The site on this amidotransferase from Terrilactibacillus posed a mixed chemical problem. Aromatic and aliphatic side chains lay among acidic ones, so a binder had to cover nonpolar surface while leaving carboxylates with water or polar partners.

Target sequence: MKVHIIQHVPYESPGLIEDWCHENNHALEIIKQYESDQAPNVEDVEFLVIMGGPMNIYEDNRYPWLTKEKELISDCILQGKNVFGVCLGAQLIADTLGSKIYQNKEKEIGWFPIQKCTDLNVTDHIPQELMVLHWHGDTFTLPDKATRLFESEVCENQGFIYDKHVIGLQFHVEMTEENLKEIVKHSQAEFQEKGDYIQTEQEIMKFTIPKENKTFLFGLLDKMVRK

Starting nanobody (VHH): EVQLQESGGGLVQAGGSLRLSCAASGSGVRIYMMGWYRQAPGKQREVVAVIARFGTTNYVDSVKGRFTISRDNAKNTVYLQMNSLKPEDTAVYYCNVLYKRGRVESEWGKGTLVTVSS

Computed backbone of the complex, before any changes:
């Protein structure tokens, strides 16, 4: 399958998603928005992946590429392409589906559990509870006609599926050790805040990245491709 | 407010085992996540292991395979089984819970000393 990954900053790279493409012989093109404003034609896209980033999705004036990216996402959804978003990417998908993006009641930074909300074929390999990496202050309303897939204690909308081919996850399951080091290095200001859902840098870096994150991610992406 | 009672610390020879327990009490609370942290002399407190409501665990690399965290939800108690202990495991071990009584709150135990002799 031809996979296009949109990366917004150098330190929020595709991680295990890139490994998944290589291991499954998917054709991969990584589009680095911080190097150029080129976007693929929707007709050339079979699977669109949207990575995270520090931007606010409503900052089109500051980041003019956001407008074009939202148009690409909307066109991919309308044409029945596979679409998968992580963190900021999930918020961008939700916005194009008519959701409101707003500040969550608690900022989540670190390793905290999510719970599965529903049993679908696309998520049947995923346990009821999973430890995942969180790095967000904003959340979204559930898109109309979407199904909520995941929640956490302080964030009701952690993941959704729309029309079987569109999935957004507010959390990260794509982390490698290298990716984690990079996001921590470039996000030092976040650790100045206090909150019960904000772990220290030492806590975040000392935990073993759960092997279950890879099983979650690869199973999810495989099922999106096979449907 | 949640009250924490820790037990099970002590002196043990390298290669030995200890089991820590921490009981959380308080009316009207839901215990979201429980964990064990440790602080060696002159060091910062560090996480050892955590366990979520449905039993999902995470460990730091240095204890993985040697330590097992578990919880009994009926008793609101978390356990840390520590096997193959090393002198480097010498520390004060603290219980931590995240719980909900209206909003999410955190509580710490007073700590229990584990000394591993070589």
């Amino acid at each position: 399958m031809k996979v296009h990954i949109i990366q917004h900053v150098p330190y929020e790279s595709p991680g295990l998603i890139e490994d998944w493409c290589h291991e499954n012989n998917h054709a991969l093109e990584i589009i680095k928005q911080y190097e150029s404003d080129q976007a693929p034609n929707v007709e050339d896209v079979e699977f669109l992946v949207i990575m995270g980033g520090p931007m606010n999705i409503y900052e089109d004036n500051r980041y003019p590429w956001l407008t074009k990216e939202k148009e690409l996402i909307s066109d991919c959804i309308l044409q029945g392409k596979n679409v998968f978003g992580v963190c900021l990417g999930a918020q961008l998908i939700a916005d194009t589906l008519g959701s409101k993006i707003y500040q969550n009641k608690e900022k989540e930074i670190g390793w905290f559990p999510i719970q599965k909300c529903t049993d679908l074929n696309v998520t049947d390999h995923i346990p009821q509870e999973l430890m995942v990496l969180h790095w967000h202050g904003d959340t979204f309303t559930l898109p109309d006609k979407a199904t909520r897939l995941f929640e956490s204690e302080v964030c009701e909308n952690q993941g959704f599926i729309y029309d079987k081919h569109v999935i957004g996850l507010q959390f990260h399951v794509e982390m490698t050790e290298e990716n984690l080091k990079e996001i921590v290095k470039h996000s030092q200001a976040e650790f100045q805040e206090k909150g019960d859902y904000i772990q220290t840098e030492q806590e975040i870096m000392k935990f073993t990245i759960p092997k279950e994150n890879k099983t979650f991610l690869f199973g999810l992406l495989d099922k999106m491709v096979r449907k | 407010e949640v009250q924490l009672q820790e037990s099970g610390g002590g002196l043990v020879q390298a290669g030995g085992s200890l089991r820590l327990s921490c009981a959380a009490s308080g009316s009207g609370v839901r215990i979201y996540m429980m964990g064990w942290y440790r602080q060696a002399p002159g060091k910062q407190r560090e996480v050892v292991a955590v366990i979520a409501r449905f039993g999902t665990t995470n460990y730091v690399d240095s204890v993985k395979g040697r330590f097992t965290i578990s919880r009994d939800n009926a008793k609101n108690t978390v356990y840390l089984q520590m096997n193959s202990l090393k002198p480097e495991d010498t520390a004060v071990y603290y219980c931590n819970v995240l719980y909900k009584r209206g909003r999410v709150e955190s509580e710490w135990g007073k700590g229990t000393l584990v000394t591993v002799s070589s």

All structures and binding outcomes were computational estimates, and none was measured. Numbering is sequential along each chain and follows no antibody scheme.

Initially, the binder's CDR2 lay against target P113, E129 and F207, while its framework met target E203 and K206. CDR1 and CDR3 together reached target F112, E153, D196 and Y197. Each trial altered the parent sequence, meaning the best design up to that point.

## Trial 1: V50F

For the binder carrying V50F, predicted association was strongly disfavored relative to the parent sequence. This CDR2 valine had rested against target F207, and the variant could not be placed reliably. Although aromatic rings can pair well, there was probably too little room here for phenylalanine. Valine stayed.

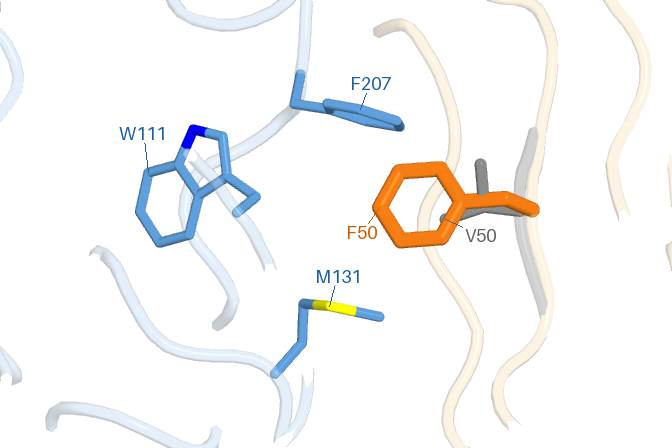
V50F laid onto the parent's pose, with the old side chain gray, the new one orange, and target W111, M131 and F207 blue. Here and below, any dashes link polar atoms that lie close in one sampled model; the text goes by what most predictions agree on, which may be fewer bonds.

## Trial 2: F54N and Y59D

The CDR2 replacements F54N and Y59D were predicted to be strongly destabilizing for binding and were discarded. Binder F54 had lain against target Q115 and E129, while binder Y59 hydrogen-bonded through its backbone to target T208. No dependable arrangement emerged. Lost nonpolar packing or an added charge near an acidic surface could have been responsible.

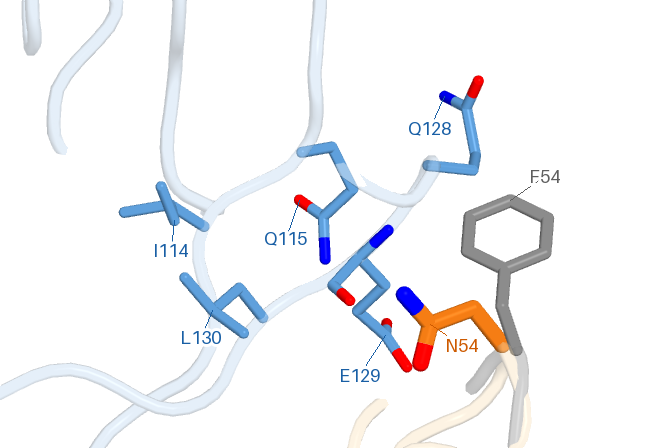
F54N superimposed on the parent's pose near target Q115, Q128 and E129.

## Trial 3: A52N and R103T

With A52N in CDR2 and R103T in CDR3, the binder was predicted to hold far more loosely than the parent sequence. Binder A52 had fitted against target P113 and E129, and binder R103 had formed a salt bridge with target D196. The variant's placement was uncertain, leaving both crowding and the missing charge plausible. Neither replacement was kept.

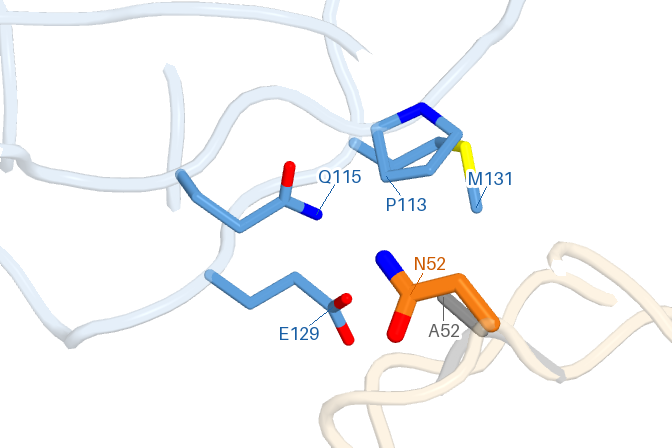
A52N overlaid on the parent's pose beside target P113, E129 and M131.

## Trial 4: A52S

For A52S alone, modelled association was strongly disfavored, and alanine remained. The variant had no convincing binding geometry. Serine added only a hydroxyl where the methyl group had met target P113 and E129, suggesting that this spot tolerated little extra bulk or polarity.

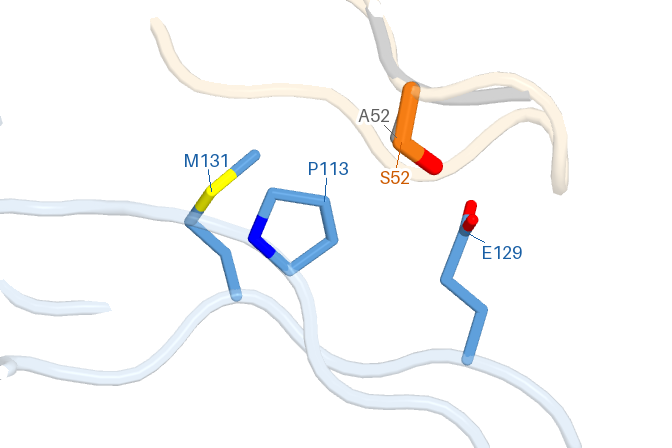
A52S laid onto the parent's pose, with target P113, E129 and M131.

## Trial 5: N58H and V104M

The computed verdict on N58H with V104M was a large destabilization of binding, so both were dropped. Binder N58 in CDR2 had touched target F207 and hydrogen-bonded to the backbone of target T208. Binder V104 in CDR3 had rested on target D196 and Y197. Either larger side chain might have disturbed the fit, but no trustworthy pose showed how.

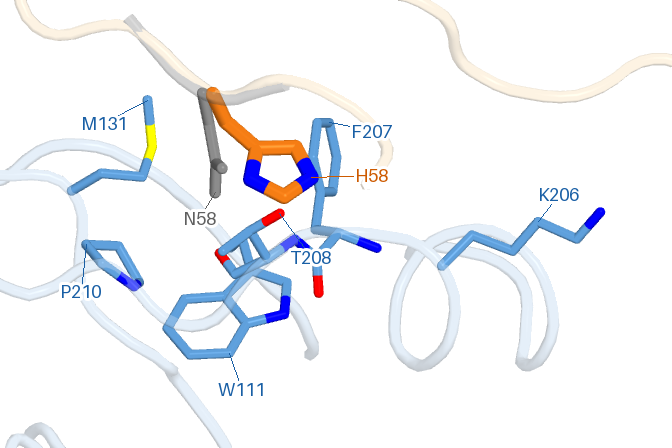
N58H superimposed on the parent's pose near target K206, F207 and T208.

## Trial 6: F54L

The CDR2 replacement F54L gave a far tighter predicted binder and entered the parent sequence. Leucine gave up contact with target Q115 but retained the packing and backbone hydrogen bond to target E129, which gained a backbone bond from binder G55. In CDR3, binder V104 reached target V154 and binder S106 met target D196, although binder R103 lost its salt bridge. The smaller, still nonpolar side chain may have let CDR2 settle against the target strand.

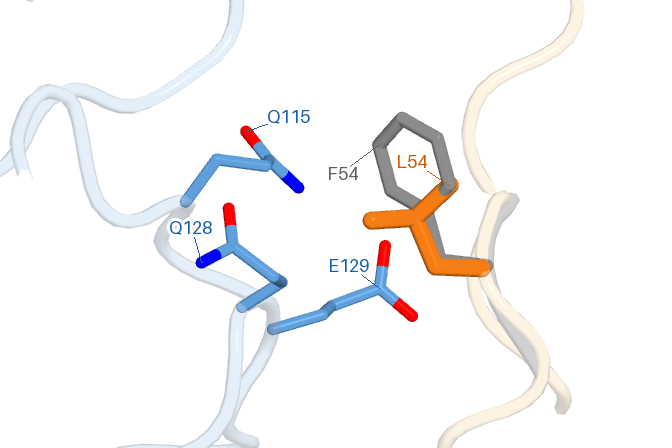
F54L beside target Q115, Q128 and E129.

## Trial 7: R53S and R101G

For the binder carrying R53S and R101G, association was expected to be strongly disfavored, and the parent sequence stood. Binder R53 in CDR2 had bonded through its backbone to target E129, whereas binder R101 in CDR3 had no consistent partner. The variant's pose was unresolved. Removing two positive charges may have reduced attraction to this acidic site.

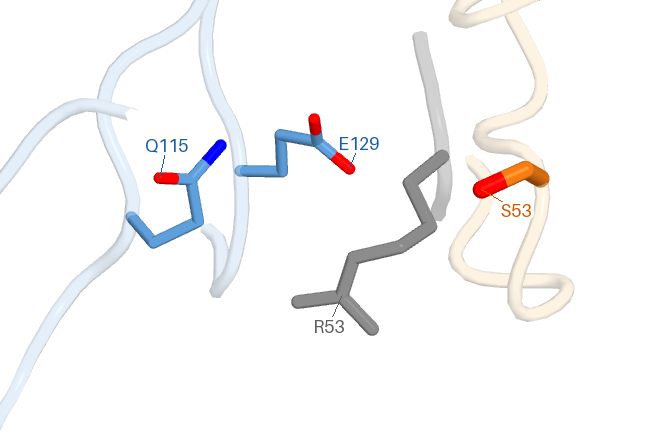
R53S near target Q115 and E129.

## Trial 8: Y32H

Y32H in CDR1 was computed to stabilize binding and was adopted. Tyrosine had packed against target E153 and Y197 and hydrogen-bonded to the latter. Histidine preserved all of this except the packing on target Y197, and binder R53 gained a salt bridge to target E153. The smaller ring perhaps made room for that charge pair.

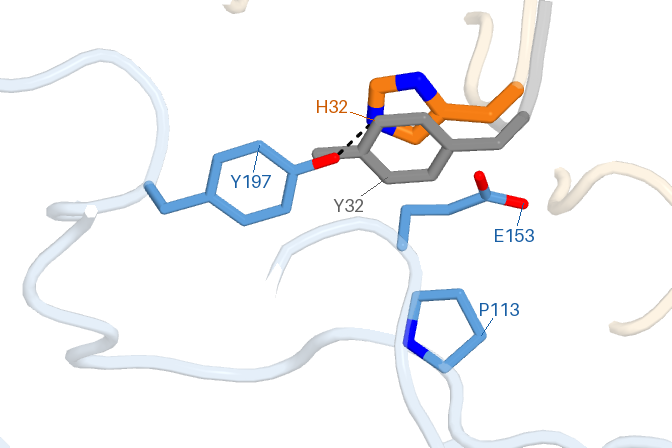
Y32H among target P113, E153 and Y197.

## Trial 9: T57I

When T57I was evaluated, the binder was predicted to be looser than the parent sequence, so threonine stayed. Neither residue at this CDR2 position engaged the target consistently. However, binder A52 lost contact with target E129, and binder T56 with target L130, suggesting an indirect effect on loop shape.

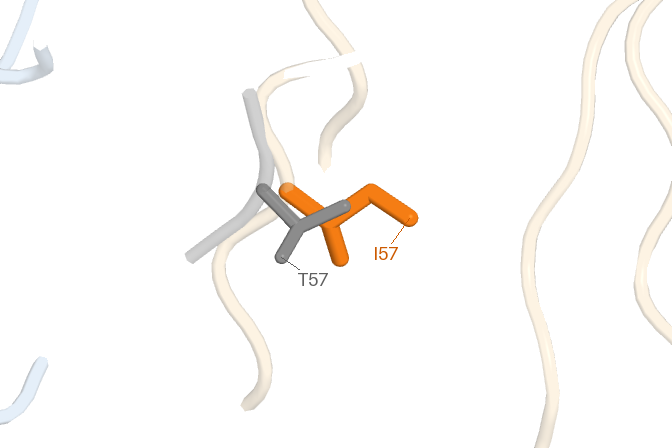
T57I, with no target residue near enough to be drawn.

## Trial 10: L54K and L98E

With L54K and L98E together, predicted association was strongly disfavored, and both were rejected. Binder L54 had lain against target E129, and binder L98 in CDR3 against target F112, D196 and Y197. No reliable complex emerged. Lysine might have suited its acidic neighbor, while glutamate beside aromatic rings and an aspartate seemed costly, but their effects were not separated.

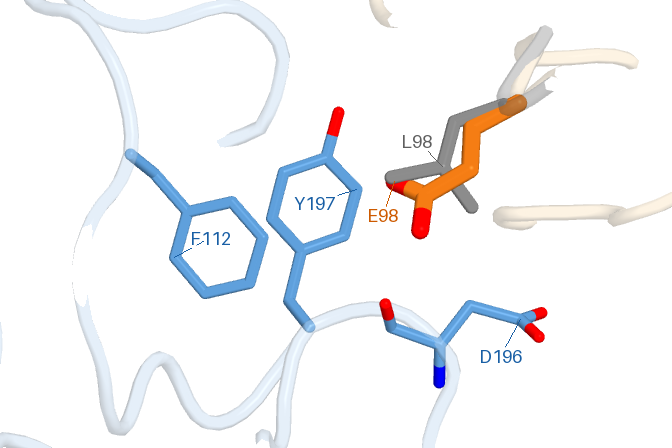
L98E overlaid on the parent's pose beside target F112, D196 and Y197.

## Trial 11: T56V and R101G

The pair T56V and R101G was predicted to stabilize binding, and both were carried forward. In CDR2, valine gave up threonine's side-chain hydrogen bonds to target E129 but kept the backbone bond and the packing against target E129, L130 and M131. Binder position 101 still lacked a steady partner. A nonpolar group of threonine's shape may have been cheaper to bury, or glycine may have eased the CDR3 conformation.

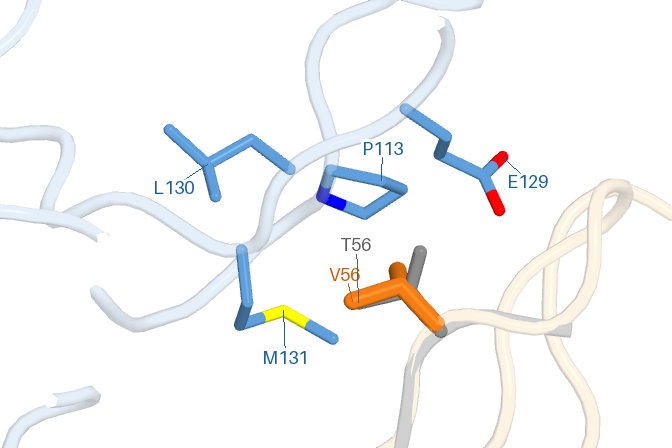
T56V against target E129, L130 and M131.

## Trial 12: R53S

Tested as a single replacement, R53S gave a looser predicted binder and was not retained. Arginine had supplied a backbone hydrogen bond to target E129 and a salt bridge to target E153. Serine hydrogen-bonded to target E129, and binder V104 regained contact with target V154, but these apparently did not repay the lost charge pair.

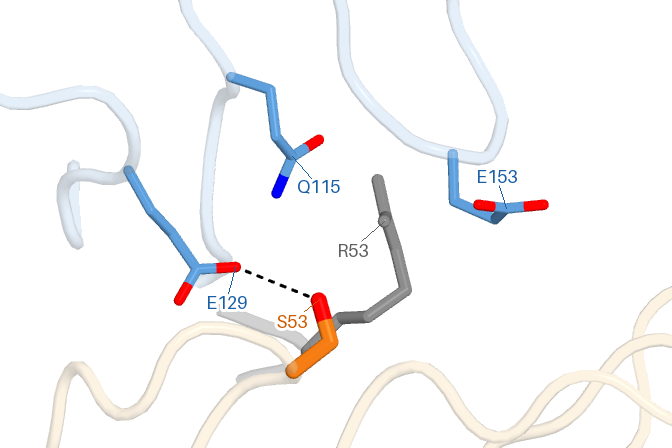
R53S with target Q115, E129 and E153.

## Trial 13: L54I and L98I

For the binder carrying L54I and L98I, modelled association was strongly disfavored, and both leucines remained. The first had contacted target E129 and the second target F112, D196 and Y197, but the variant could not be positioned with confidence. Isoleucine matches leucine in size and branches nearer the backbone, so shape probably mattered at one or both positions.

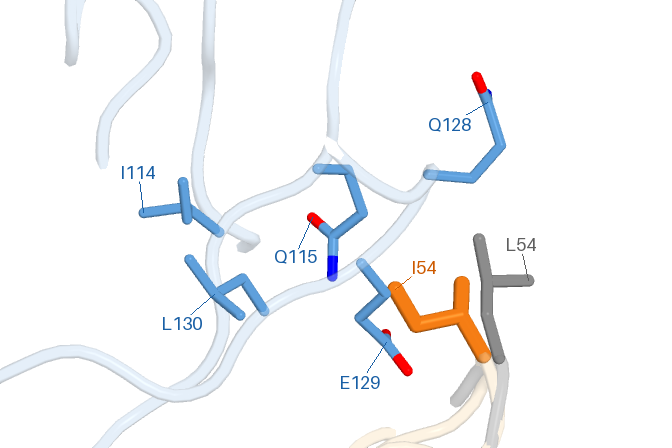
L54I laid onto the parent's pose near target Q115, Q128 and E129.

## Trial 14: V56L

V56L was computed to be strongly destabilizing for binding, and valine was kept. Leucine still touched target E129, L130 and M131, but the backbone bonds from binder positions 56 and 55 to target E129 disappeared. Binder N58 also lost its bond to target T208, and binder L98 its contact with target D196, while binder H32 gained a hydrogen bond to target E153. The longer side chain probably pushed the CDR2 backbone away.

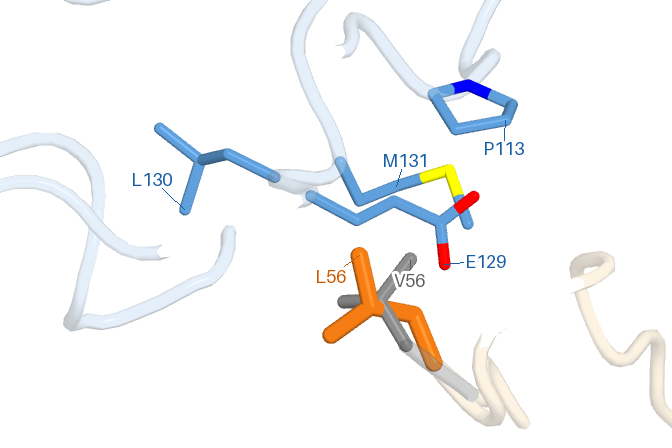
V56L beside target P113, E129, L130 and M131.

## Trial 15: L98F and E105G

The CDR3 replacements L98F and E105G gave a tighter predicted binder than the parent sequence, and both were adopted. Phenylalanine retained leucine's contacts with target F112, D196 and Y197, while binder position 105 only grazed target D196 before and after. Binder V104 gained packing against target E106 and V154, and binder S106 a hydrogen bond to target D196. Binder R30 and R53 lost their salt bridges to target E153, and binder H32 its bond to target Y197. Aromatic packing, relief of repulsion between acids, or both may have outweighed those losses.

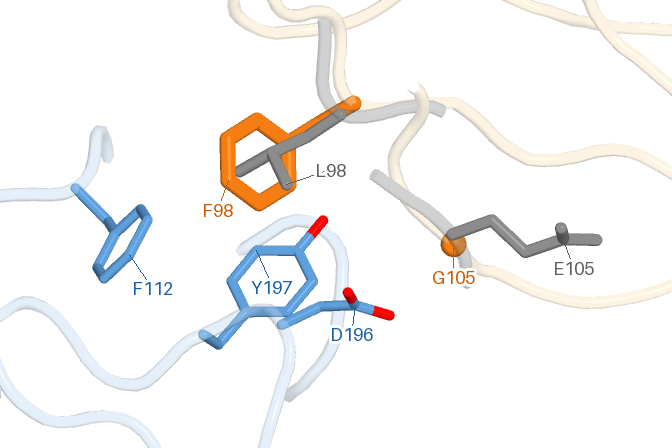
L98F and E105G with target F112, D196 and Y197.

## What the predictions favored

The best design combined Y32H, F54L, T56V, L98F, R101G and E105G. Its interface was confidently modelled, and its predicted binding was far better than that of the starting nanobody.

Final sequence: EVQLQESGGGLVQAGGSLRLSCAASGSGVRIHMMGWYRQAPGKQREVVAVIARLGVTNYVDSVKGRFTISRDNAKNTVYLQMNSLKPEDTAVYYCNVFYKGGRVGSEWGKGTLVTVSS

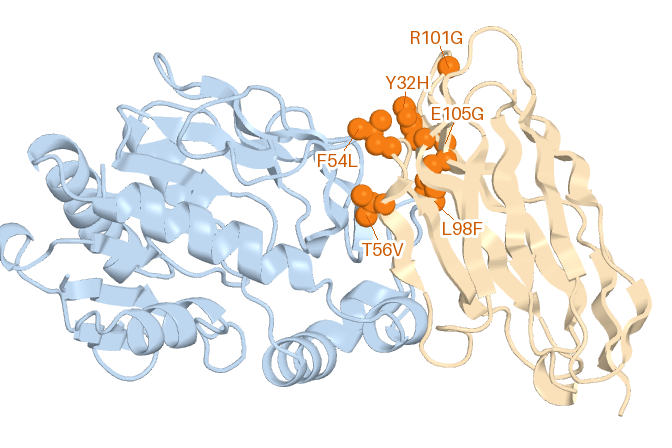
The whole final complex, with the target pale blue, the binder pale orange, and side chains that differ from the start as orange spheres.

The predictions favored a closely fitted CDR2, with the backbone of binder residues 53 to 56 hydrogen-bonding to target E129. Its preferred nonpolar side chains were modest in size: valine at 50 against target F207, alanine at 52 against target P113, leucine at 54, and valine over leucine at 56. Arginine was preferred to serine at 53, although its salt bridge did not persist.

Elsewhere they favored histidine at binder position 32, beside target E153, and a large nonpolar residue at binder position 98, against target F112 and Y197. Phenylalanine there was tested only together with E105G. Binder framework residues Y37, E46, V47, V60, D61 and K64 covered target E203, K206, F207 and T208 but were never varied.

The predictions argued against extra bulk at binder positions 50 and 56, a hydroxyl at 52 and isoleucine at 57. They also disfavored making positions 54 and 98 both charged or both isoleucine. Overall, they favored nonpolar side chains that filled the available space while leaving the backbone within reach of its polar partners.